The target is a DUF2508 domain-containing protein from Paenibacillus sp. IHBB 10380.

Target sequence: MKKTWNSWFKKELEEERAEKRSLYTEVLRARARWEEAVMYFEEASGVEEIDYAIHMLEAAEIKYQMYLKQAKKIGLDRSQIYDVEESAV

Starting nanobody, numbered sequentially: QVQLQESGGGSVQAGGSLKLSCAASGRTFSVFSIGWFRQAPGQDREFVATILMYGNTYYADSVKGRFTISRDNAKNTGYLQMNSLKPEDTAVYYCAAGLPGDYDDEEEYKYWGQGTQVTVSS

All structures here are computer models, and the effects on binding are predicted from them rather than measured.

What happens when the starting nanobody, the first parent, takes the mutations R27W in CDR1 and D102W in CDR3?

Result: The mutant is predicted to bind worse. In the parent, Arg27 hydrogen-bonds to the target's backbone at Phe41 and Ala44, and Asp102 forms a salt bridge with target Lys72. Tryptophan removes both charges, but the mutant cannot be placed reliably, and either change could be responsible.

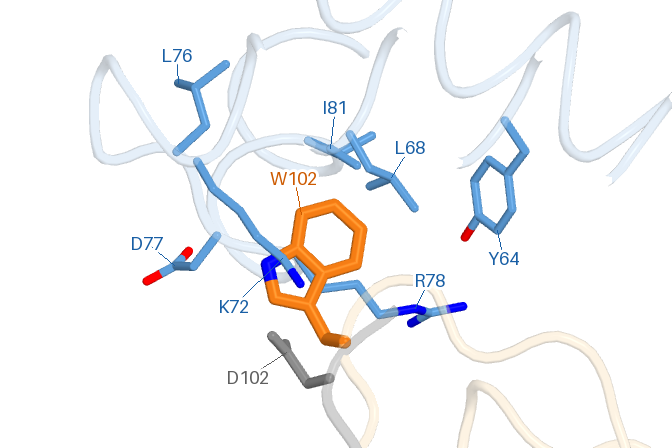
D102W near target Lys72 and Arg78, with the old side chain gray, the new one orange and target residues blue. Throughout, dashed lines are the polar contacts of just the one model drawn; the description keeps to bonds found in a majority of the models.

How does K110R, in CDR3, fare?

Result: It comes out behind in the prediction. Lys110 pairs with target Glu35, whereas Arg110 finds no lasting partner, and binder Phe32 loses contact with target Leu57. Keeping a charge does not guarantee keeping its salt bridge.

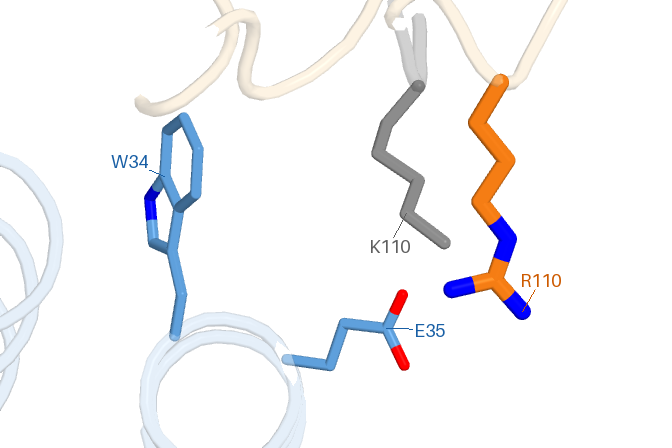
K110R beside target Trp34 and Glu35.

What does V31M do in CDR1?

Result: This mutation is predicted to be strongly deleterious. Binder Val31 rests against the target's Ile54, Leu57 and Glu58. The longer methionine may not fit there, though the mutant's placement is too uncertain to tell.

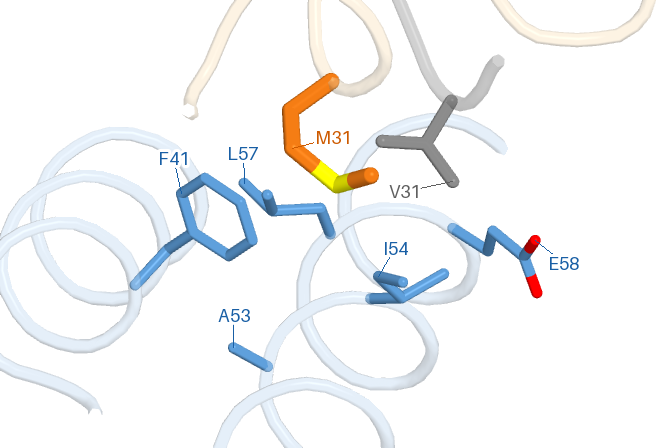
V31M among target Phe41, Ile54, Leu57 and Glu58.

What about R27K combined with G98Q in CDR3?

Result: The mutant is a far poorer predicted binder, with no dependable model of its interface. Lysine lacks the branched hydrogen-bonding group that Arg27 offers the target backbone, and glutamine adds bulk where Gly98 grazes target Trp34. Either could matter.

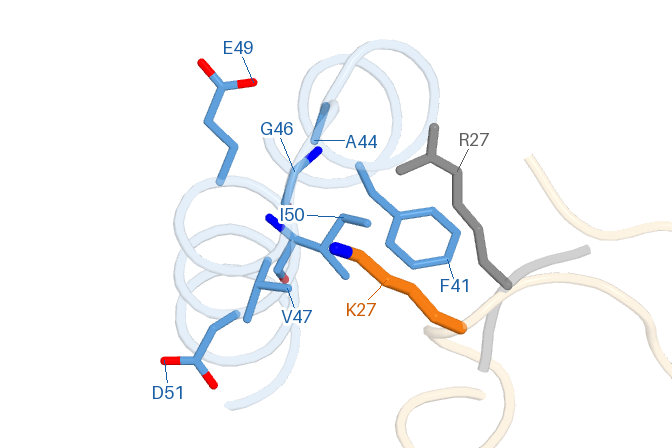
R27K laid onto the parent's pose, near target Phe41, Ala44 and Ile50.

How do G98V and G101I affect CDR3?

Result: Together they are predicted to bind much worse. Gly98 lies by target Trp34, and the backbone of Gly101 hydrogen-bonds to target Lys72. Branched side chains could crowd the loop or restrict its shape, but no trustworthy pose emerges to check this.

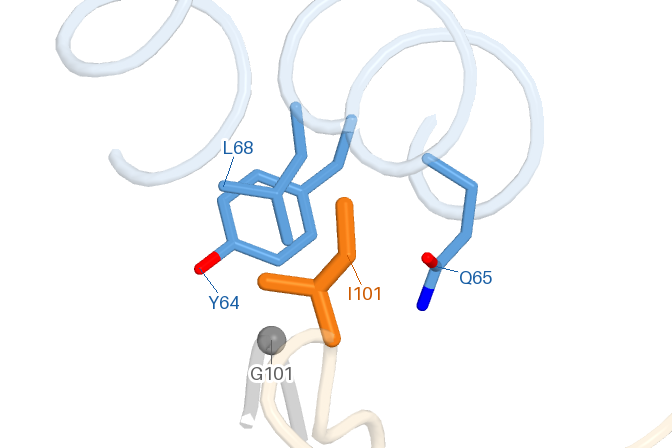
G101I laid onto the parent's pose, near target Tyr64, Gln65 and Leu68.

What follows from L52Y in CDR2 together with L99P and K110R in CDR3?

Result: The mutant comes out ahead in the prediction and becomes the parent. The pose shifts. Tyr52 lies against target Gln65, where leucine had no regular partner. Pro99 meets the target's Arg31 and Trp34, whereas Leu99 met Trp34, Glu61 and Tyr64. Arg110 keeps the salt bridge to target Glu35, despite the like charge of Arg31 nearby. Since K110R was unfavorable alone, the gain probably comes from the other mutations or from the combination.

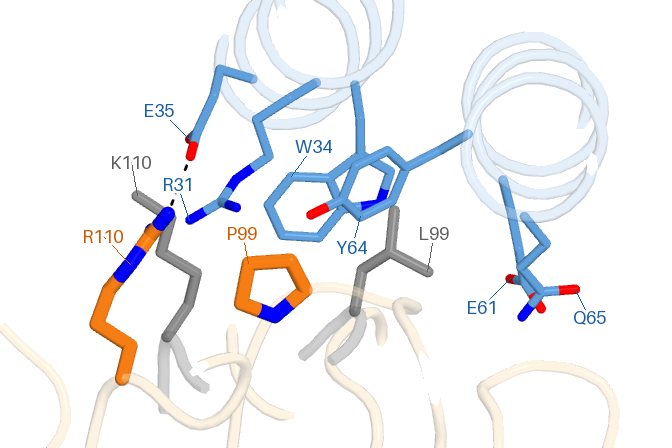
L99P and K110R near target Arg31, Trp34 and Glu35.

How does this parent respond to R27W, D105N and E107F?

Result: Predicted binding is worse. Arg27, which now hydrogen-bonds to the target backbone at Phe41, Glu42 and Ala44, gives way to a tryptophan that merely leans on Glu42. In CDR3, Phe107 gains contact with target Tyr82 and Asn105 brushes it, but binder Glu108 loses its salt bridge to target Arg78. The new packing may not repay the lost polar bonds.

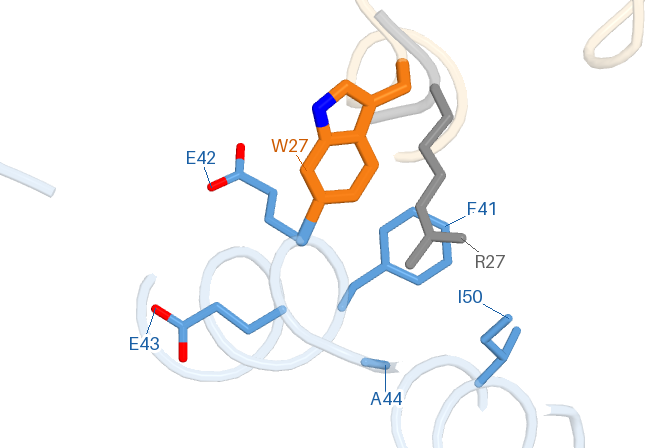
R27W beside target Phe41, Glu42 and Ala44.

What is the effect of Y54V in CDR2 with P99L and D102S?

Result: The set is predicted to be highly deleterious, and the docking becomes uncertain. It removes binder Tyr54, which hydrogen-bonds to target Glu58, along with Pro99 on target Arg31 and Trp34 and the charge that pairs Asp102 with target Lys72. Their shares cannot be separated.

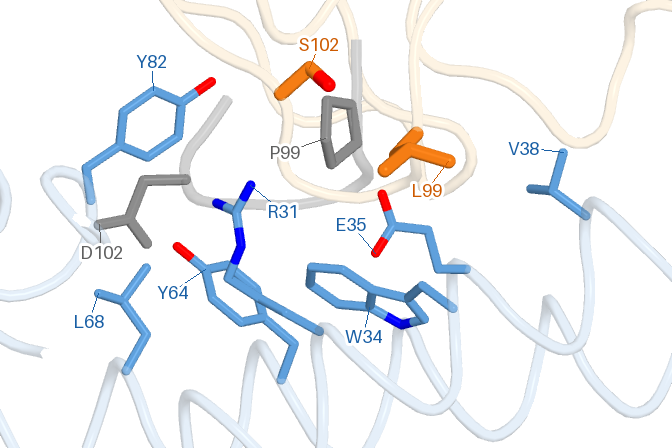
P99L and D102S with target Arg31, Trp34, Tyr64 and Leu68.

How does CDR1 take R27Y, T28I and S30I?

Result: This mutant falls behind the parent in the prediction. Tyr27 and Ile28 both press against target Glu42, and Ile30 against target Phe41. However, the hydrogen bonds from Arg27 to the target backbone and from Thr28 to Glu42 disappear, suggesting that this patch favors polar partners.

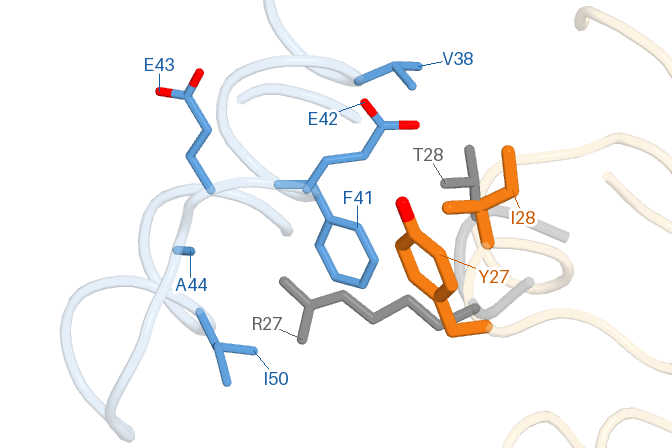
R27Y and T28I near target Phe41, Glu42 and Ala44.

What do G101A, D105N and E108R do in CDR3?

Result: They give a much poorer predicted binder, which the model cannot position with confidence. In the parent, Gly101 only skims the target and Asp105 has no consistent partner, while Glu108 bridges to target Arg31 and Arg78 and hydrogen-bonds to target Tyr64. Reversing its charge is a plausible cause, though untested alone.

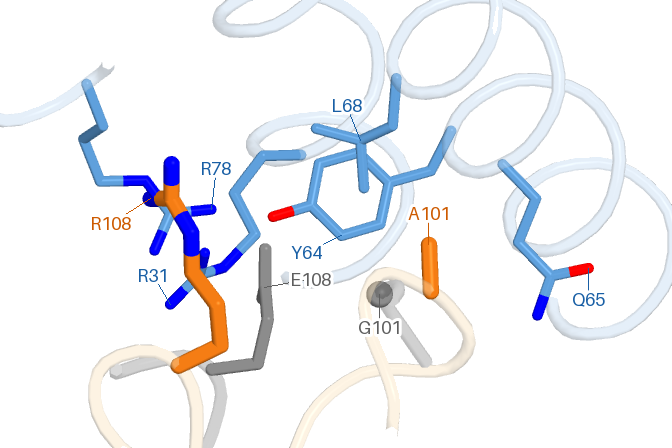
E108R and G101A laid onto the parent's pose, near target Arg31, Tyr64 and Arg78.

What about P100V alone, in CDR3?

Result: It is predicted to bind far worse. Pro100 nestles against the target's Trp34, Glu61 and Tyr64, and its backbone hydrogen-bonds to Gln65. Val100 bonds to Glu61 instead and leaves both aromatic residues, while CDR2 also loses contacts. The proline ring probably both fits this surface and holds the loop in shape.

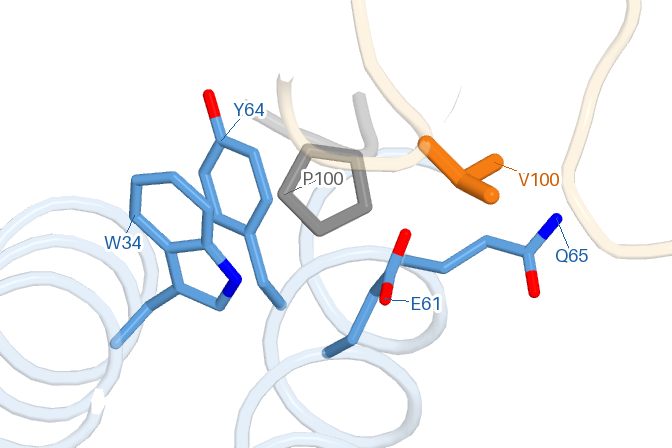
P100V among target Trp34, Glu61, Tyr64 and Gln65.

How do F32L and I34T in CDR1 fare?

Result: The pair is predicted to be beneficial and is carried forward. Leu32 sits against target Trp34 as phenylalanine did, and binder residue 34 has no stable target contact before or after. Binder Tyr54 even loses a hydrogen bond to the backbone of target Glu58, so the contacts do not explain the gain.

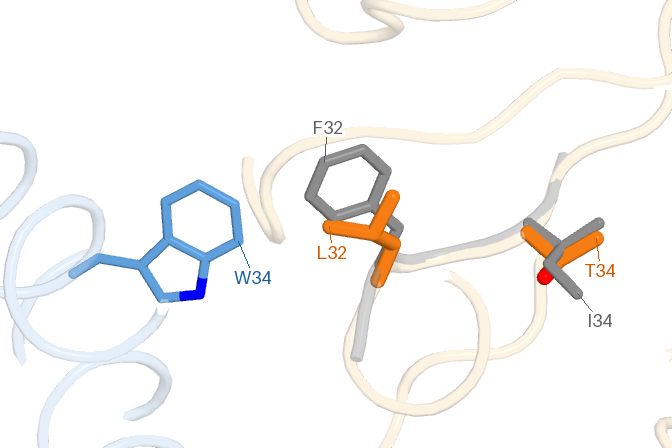
F32L and I34T with target Trp34.

What happens with G98S and G101P?

Result: The mutant comes out far behind in the prediction. Ser98 loses the glycine's faint contact with target Trp34. Pro101 gains a backbone hydrogen bond to target Gln65, but Pro100 loses its own. As with the earlier replacements, the loop may need glycine's small size or flexibility at one or both sites.

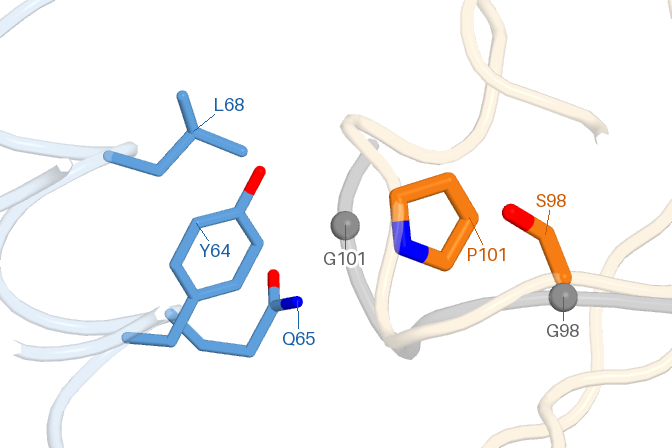
G101P and G98S with target Tyr64, Gln65 and Leu68.

How about Y54H, P100T and E107Y?

Result: These are predicted to be strongly deleterious together. His54 stays against target Glu58, and Tyr107 touches target Arg78 but forfeits the salt bridge that Glu107 makes in this parent. Thr100 hydrogen-bonds to target Glu61 and leaves Trp34 and Tyr64. The resemblance to P100V makes the lost proline a likely contributor.

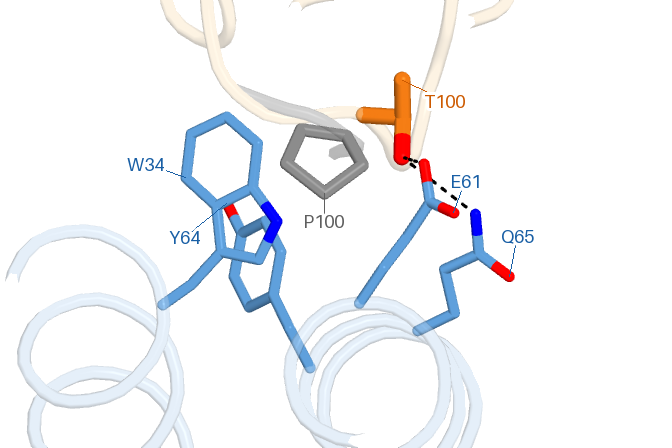
P100T among target Trp34, Glu61, Tyr64 and Gln65.

What does R27W do when paired with E106W in CDR3?

Result: The mutant is predicted to bind much worse, and its pose is unresolved. Glu106 has no persistent target contact, so losing Arg27 and its bonds to the target backbone is the more obvious suspect, although a bulky Trp106 could also disturb its loop.

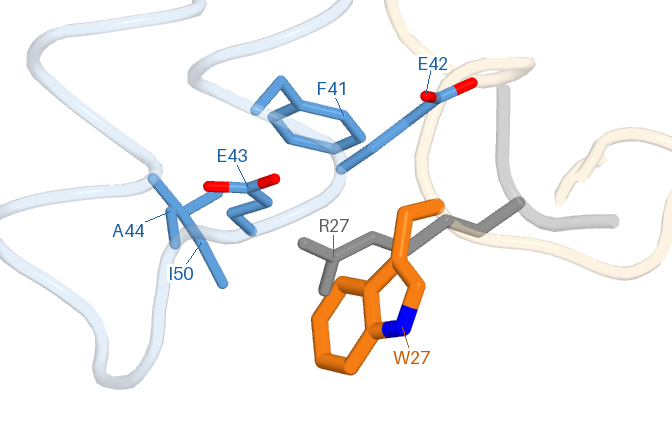
R27W near target Phe41, Glu42 and Ala44.

What is the effect of Y54R in CDR2?

Result: The mutant is a better predicted binder and is kept. Binder Tyr54 touches only Glu58 on the target, while Arg54 stretches across Glu58, Glu61 and Ile62. Its reach and positive charge probably suit this acidic patch, although no salt bridge is seen.

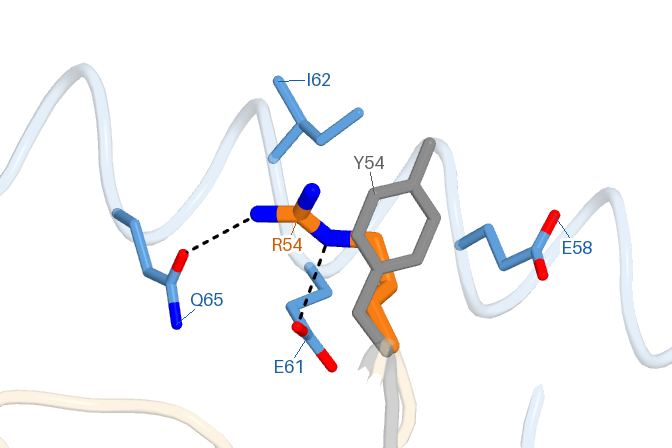
Y54R beside target Glu58, Glu61 and Ile62.

The best design carries F32L, I34T, L52Y, Y54R, L99P and K110R. It is predicted to bind far better than the start, and its interface is modelled with confidence.

Final sequence: QVQLQESGGGSVQAGGSLKLSCAASGRTFSVLSTGWFRQAPGQDREFVATIYMRGNTYYADSVKGRFTISRDNAKNTGYLQMNSLKPEDTAVYYCAAGPPGDYDDEEEYRYWGQGTQVTVSS

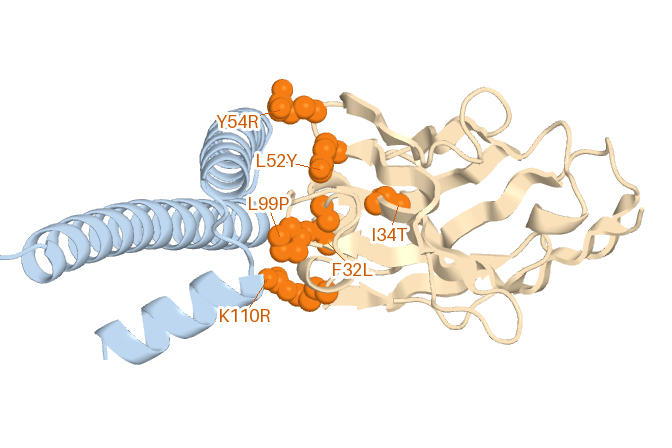
The final complex, with the target pale blue, the binder pale orange and side chains that differ from the start as orange spheres.

On this mostly helical site, the predictions favor compact nonpolar side chains in the middle: binder Val31 on target Phe41 and Leu57, Leu32 and Pro99 on target Trp34, and Pro100 against target Trp34, Glu61 and Tyr64. Longer side chains suit the surface from target Leu57 to Gln65, which the binder covers with Tyr52, Met53 and Arg54.

Around these, the predictions favor polar partners. Binder Arg27 and Thr28 supply hydrogen bonds around target Glu42. The acidic Asp102, Asp105, Glu107 and Glu108 of CDR3 meet the target's Lys72, Arg78 and Arg31, while binder Arg110 pairs with target Glu35.

The clearest changes to avoid are methionine at binder position 31 and valine at 100, each a large predicted loss alone. Replacing Arg27, Gly98 or Gly101, or removing the CDR3 acids, also appears unfavorable, though these changes occur only in combinations.